Scientist: How does a nanobody grip a largely helical surface where nonpolar side chains lie among acids and amides? The target is a heme-binding protein from Granulosicoccus.

Target sequence: MLNHRPELNDTSALLILEAARNHAIAIGVAQNIVIVDASGHMLAMCRMQGAKFLSIETATAKAVTAASIAAPTGNAPEEAGKLLGITTQGKFTNLKGGLPVIIDGQVAGAVGVGSGAPDQDIAVAQAGIDALMQALA

Starting nanobody: QVQLAETGGGLVQPGGARTLSCAASESVSKFVFMGWYRQAPGKPRELVAEIYSDGDEYYGDSLKGRFTISRDNAANTVNLQMNNLAPEDTALYYCNANAEKDKRYYSYWGQGTQVTVSS

Modelled complex:
């Protein structure tokens, strides 16, 4: 028996990345934007000039976490989130700004955004996902 | 299911003003952020303005100073006041709202309202 799922590829990841970056430019916040596939492997990344460089790590963790849990990052109980971060050696994060890409009820990949305020990170990630959904419509 | 309905579009003369209104089927105070986008034929959809739950507002670069976004909790609307309209502002204007629900983020779009600035 085989599982079948839609999955992001490099073409869809670049589409997401461009739309997310354009949104970050429009709101005036330099960010790190990371797109991973359904298995948490990186497909694309942009470090905007002026973004906080440690947010490369947190944006990556947000993307990987969102893909793994099939949900936005930042909603685990505080103590559990800390322990998961320690146990996974930083691959799991309870920081807001990671959003899964859900197609037909299944995780196709995820977007992680760092260096802004939490709602700005989410808005940038969602702008990328919205662009993908419009293209798939 | 959240529904968004845009009103206020139509034909306007250059230099004119117009207010677009977006009515939501849920309280506008429950959204993480809401915004207005526009799309002219053959062009990508672009951000016009967005407003966050804390009241922070952001605008597209060329639109600053001419357009104002506001949230009206009593009327349950998000409004876009557009001043000094030019033919370049002709586009289909969309309302967008974003909510977190059951630990998931949802992005909702209206059908759009056409604004046409006649030369």
């Amino acid at each position: 028996m085989l599982n079948h799922r839609p999955e992001l590829n490099d073409t869809s990841a670049l589409l997401i990345l461009e739309a997310a970056r354009n949104h970050a430019i429009a709101i005036g916040v330099a960010q790190n934007i990371v797109i991973v596939d359904a298995s948490g492997h990186m497909l694309a990344m942009c470090r905007m000039q002026g973004a906080k460089f440690l947010s490369i790590e947190t944006a990556t963790a947000k993307a990987v976490t969102a893909a793994s849990i099939a949900a936005p990052t930042g909603n685990a109980p505080e103590e559990a989130g800390k322990l998961l971060g320690i146990t996974t050696q930083g691959k799991f994060t309870n920081l807001k700004g990671g959003l899964p890409v859900i197609i037909d009820g299944q995780v196709a990949g995820a977007v992680g955004v760092g260096s802004g305020a939490p709602d700005q990170d989410i808005a940038v990630a969602q702008a990328g996902i919205d662009a993908l959904m419009q293209a798939l419509a | 299911q959240v529904q968004l309905a845009e009103t206020g579009g139509g034909l306007v003369q250059p230099g004119g003003a117009r207010t677009l209104s977006c009515a939501a089927s849920e309280s506008v105070s429950k959204f993480v952020f809401m915004g207005w986008y526009r799309q002219a034929p053959g062009k990508p959809r672009e951000l016009v303005a967005e407003i966050y739950s804390d009241g922070d507002e952001y605008y597209g670069d060329s639109l600053k100073g001419r357009f104002t976004i506001s949230r009206d909790n009593a009327a349950n609307t998000v409004n876009l006041q557009m001043n000094n309209l030019a033919p370049e502002d002709t586009a289909l204007y969309y309302c967008n709202a974003n909510a977190e629900k059951d630990k998931r983020y949802y992005s909702y779009w209206g059908q759009g309202t056409q604004v046409t600035v006649s030369s």

Colleague: It has to cover the nonpolar patches while giving the polar groups partners. The structures and outcomes here are computed predictions, plausible but unmeasured. Mutations are all in the binder, and numbering runs sequentially along each chain, without an antibody scheme.

Scientist: How does N98M, in CDR3, alter the interaction?

Colleague: The predicted interaction is diminished. N98 only grazes target Q126 and D130, and with methionine the binder cannot be placed reliably, so contacts don't explain the loss. The starting design remains the baseline.

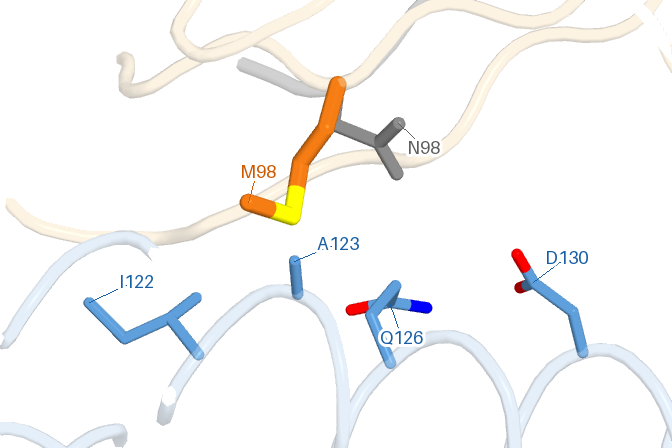
N98M near target I122, A123, Q126 and D130, with the old side chain gray, the new one orange and target residues blue. Here and below, any dashes link polar atoms that lie close in one sampled model; some don't hold up in repeat predictions, and the text doesn't count them.

Scientist: Is E100Y positive, negative or null for affinity?

Colleague: Null, most likely, by the prediction. In CDR3, E100 hydrogen-bonds to target N75 and forms a salt bridge with target K96. Tyrosine instead rests on target P72, in a different pose. Nonpolar contact may offset the lost charge pair, and the baseline stands.

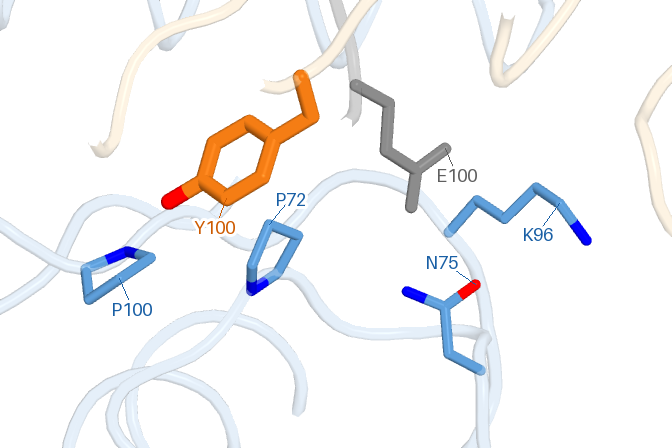
E100Y with target P72, N75, K96 and P100.

Scientist: Would N98R make the binder better?

Colleague: Probably not; it is predicted to be far worse. The light contact with target Q126 and D130 gives way to an uncertain pose. Arginine could in principle pair with that aspartate, but may be too long to fit.

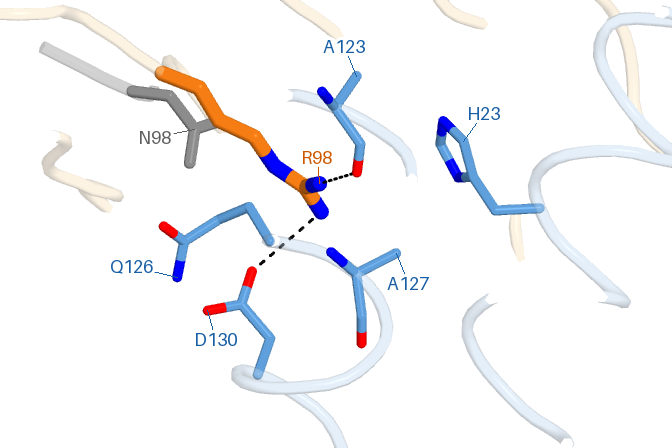
N98R with target H23, A123, Q126, A127 and D130.

Scientist: Will V32K, in CDR1, let the binder engage more strongly?

Colleague: Yes, far more strongly, as modelled. Valine lies against target D119 without answering its charge, whereas lysine forms a salt bridge, the likely source of the gain. Binder F33 also reaches target I122, while binder E100 loses its hydrogen bond to target N75. This candidate becomes the baseline.

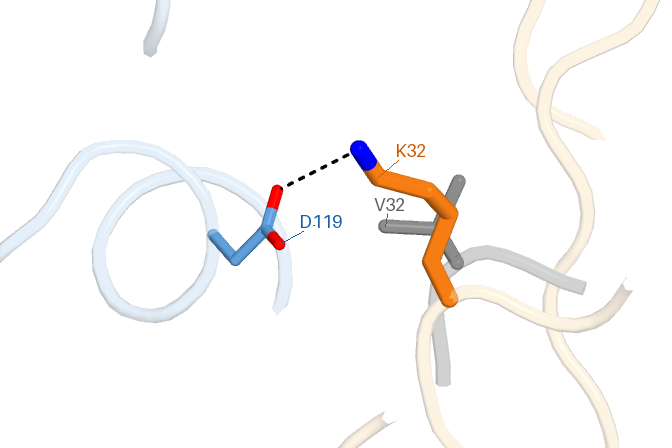
V32K with target D119.

Scientist: What does N98L do to the interaction?

Colleague: It enhances it in the prediction. Asparagine only brushes target Q126, while leucine settles against it, although binder F33 loses contact with target I122. A compact nonpolar side chain may suit the glutamine's methylene groups. L98 is carried forward.

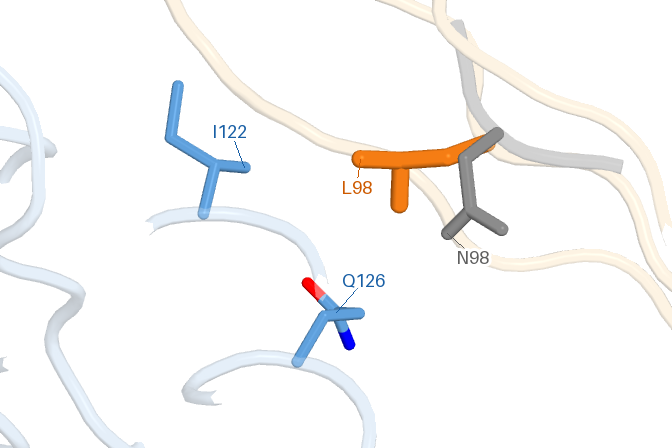
N98L with target I122 and Q126.

Scientist: How would you rate K32V+Y52L+R104Y for affinity?

Colleague: Strongly negative, the prediction suggests, so the baseline stays. V32 touches target D119 without the salt bridge. In CDR2, Y52 lies against target D119 and Q120, which leucine hardly reaches. In CDR3, R104Y trades a hydrogen bond to the backbone of target A70 for contact with target A71 and P72. Binder S53 gains a hydrogen bond to target D119, apparently too little compensation. Reversing V32K probably hurts, but the effects aren't separated.

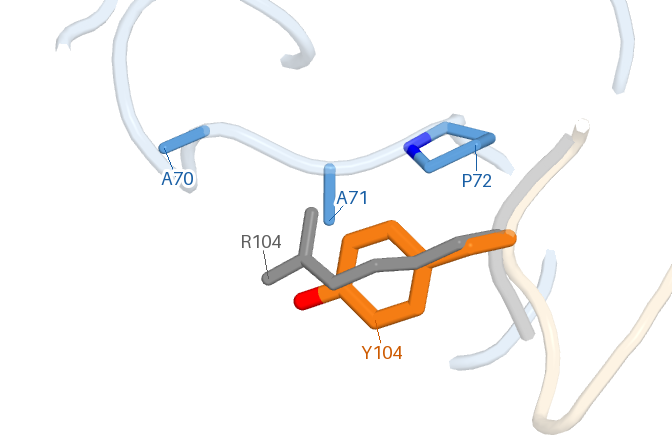
R104Y with target A70, A71 and P72.

Scientist: Would Y52W+D56A+K103G improve the binder?

Colleague: Probably, yes; it is computed to be better. W52 keeps target D119 and Q120 and spreads its larger ring onto target I27 and A123. Position 56, in CDR2, has no lasting contact before or after. In CDR3, K103 leans on target N75, whereas G103 hydrogen-bonds to it through the backbone. Binder K32 adds packing against target D119, while hydrogen bonds from binder Y58 to target Q120 and binder R104 to target A70 disappear. All three mutations enter the baseline, with none credited alone.

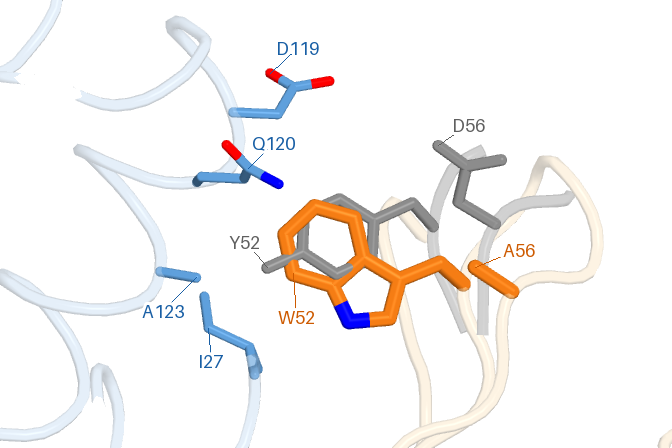
Y52W+D56A with target I27, D119, Q120 and A123.

Scientist: Will F33M+L98A+S107I strengthen engagement?

Colleague: No, it is expected to be far weaker, and the candidate is dropped. In the baseline, F33 covers target A123, L98 and S107 meet target Q126, and S107 hydrogen-bonds to target D130. No dependable pose emerges afterward. Losing an aromatic ring, leucine's bulk and a hydroxyl could each contribute.

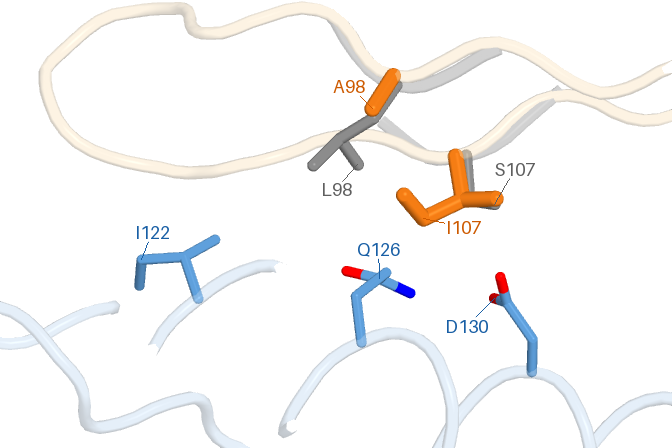
L98A+S107I laid onto the baseline's pose, with target I122, Q126 and D130.

Scientist: How does S107R, in CDR3, change the interaction?

Colleague: It is greatly diminished in the model, so serine stays. Arginine lies against target D130 and forms a salt bridge, but serine's hydrogen bond there and its contact with target Q126 are gone. Binder Q39 also loses its hydrogen bond to target Q134. A charge pair apparently cannot make up for a poorer fit.

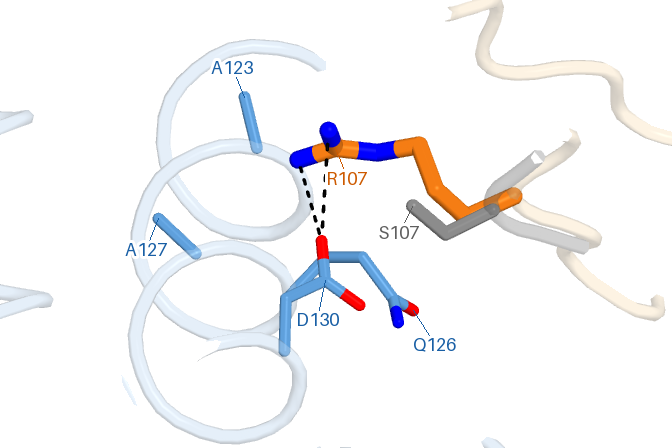
S107R with target A123, Q126, A127 and D130.

Scientist: Is K30S positive, negative or null?

Colleague: Most likely null for predicted affinity. Neither lysine nor serine at this CDR1 position keeps steady contact with the target, which may be why. The baseline is unchanged.

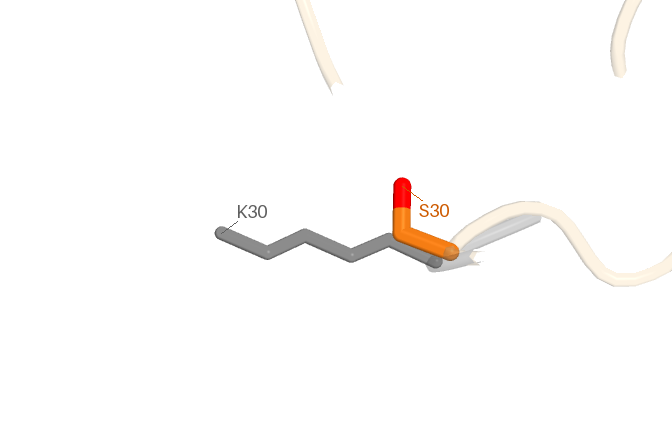
K30S, with no target residue close enough to draw.

Scientist: Would Y105L make a better binder?

Colleague: Probably not; it looks worse in the prediction, so tyrosine stays. Both side chains sit in CDR3 against target P72, L99 and I122, so the contacts alone don't explain it. Perhaps the broad ring covers that nonpolar patch more fully.

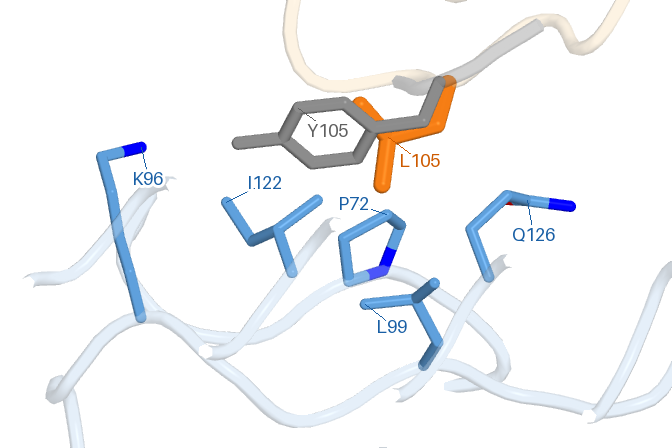
Y105L with target P72, K96, L99, I122 and Q126.

Scientist: Will F33W+N96L+S107T let it engage more strongly?

Colleague: No, far less strongly, as computed. Beforehand, F33 rests on target A123, N96 in CDR3 skims target D130, and S107 contacts target Q126 and D130. The candidate has no trustworthy pose and is set aside. Added bulk may crowd the helix, but no single mutation can be blamed.

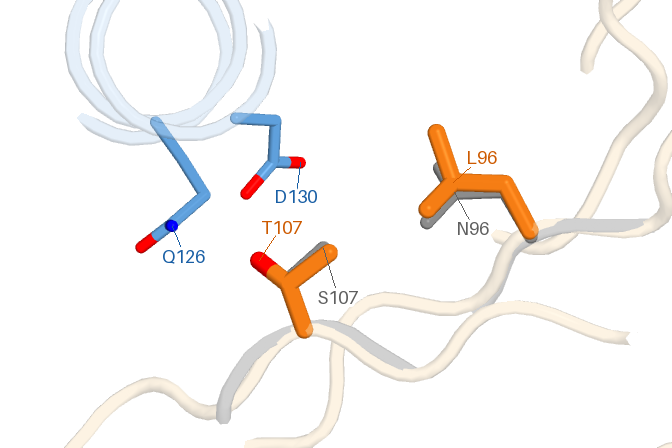
N96L+S107T laid onto the baseline's pose, with target Q126 and D130.

Scientist: How does L98F affect the interaction?

Colleague: The modelled interaction is diminished, so leucine stays. Phenylalanine keeps the contact with target Q126 and adds target I122, so the contacts offer no clear cause. Its rigid ring may fit less comfortably.

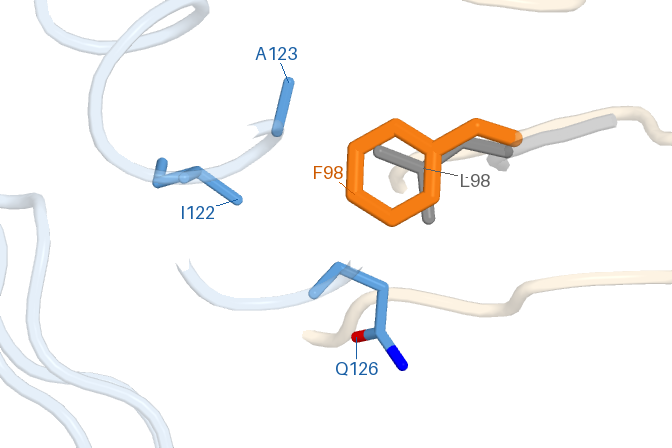
L98F with target I122, A123 and Q126.

Scientist: How do you rate L98W?

Colleague: Strongly negative for predicted affinity, and it isn't kept. Leucine's fit against target Q126 gives way to an unreliable pose. Alongside methionine, arginine and phenylalanine, this suggests limited room for long or bulky side chains.

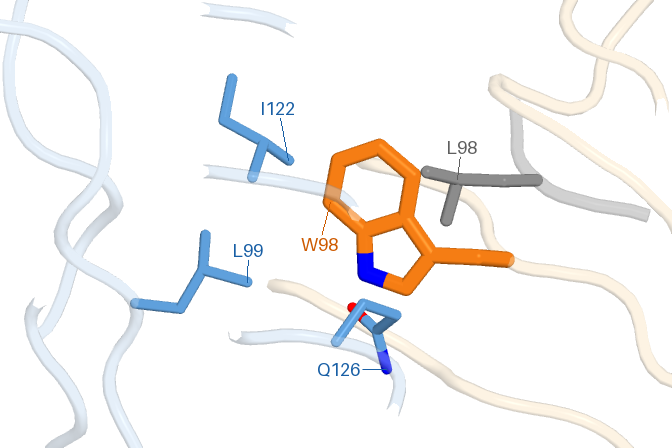
L98W with target L99, I122 and Q126.

Scientist: Would K30S+F33Y+R104N make the binder better?

Colleague: Probably, yes; the prediction improves, and all three are kept. Position 30 still makes no steady contact, and Y33 covers target A123 as phenylalanine does. R104 lightly touches target A70, A71 and P72, while N104 grazes only that proline. Binder R45, in the framework, gains a hydrogen bond to the backbone of target D130. K30S alone looks neutral, which points toward the other two without separating them.

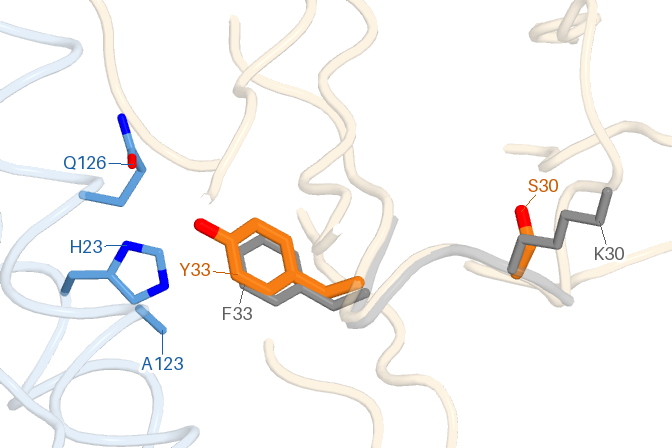
K30S+F33Y with target H23, A123 and Q126.

Scientist: Which design comes out best overall?

Colleague: That one, carrying K30S+V32K+F33Y+Y52W+D56A+N98L+K103G+R104N. It is predicted to be far better than the start, with a confidently modelled interface.

Final sequence: QVQLAETGGGLVQPGGARTLSCAASESVSSFKYMGWYRQAPGKPRELVAEIWSDGAEYYGDSLKGRFTISRDNAANTVNLQMNNLAPEDTALYYCNALAEKDGNYYSYWGQGTQVTVSS

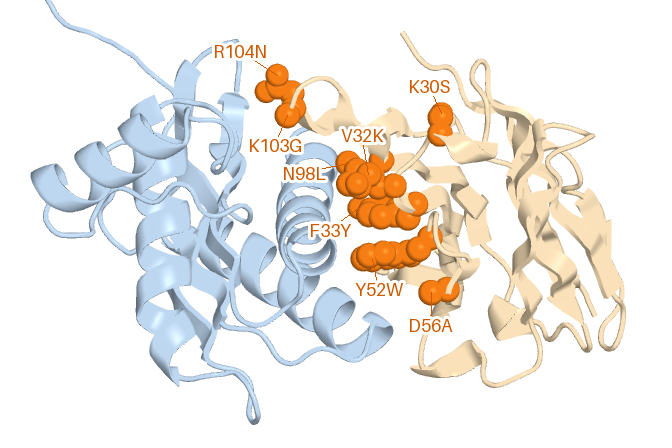
The final complex, with the target pale blue, the binder pale orange and side chains that differ from the start as orange spheres.

Scientist: So what does this target want from a binder?

Colleague: The predictions favor lysine at binder position 32 against target D119, leucine at 98 against target Q126, and a small serine at 107 hydrogen-bonding to target D130. Binder aromatics cover the nonpolar surface: Y105 on target P72, L99 and I122, Y33 on target A123, W52 on target I27 and A123, and Y58 on target A26 and I27. Binder G103 offers its backbone to target N75, though it, Y33 and W52 are supported only in combinations.

Around these, binder Y37 and E50 hydrogen-bond to target H23, and binder Q39, R45 and W109 meet the stretch around target D130 and Q134; none of those positions is varied. The predictions disfavor long or aromatic side chains at binder position 98, arginine at 107, leucine at 105 and giving up the positive charge at 32.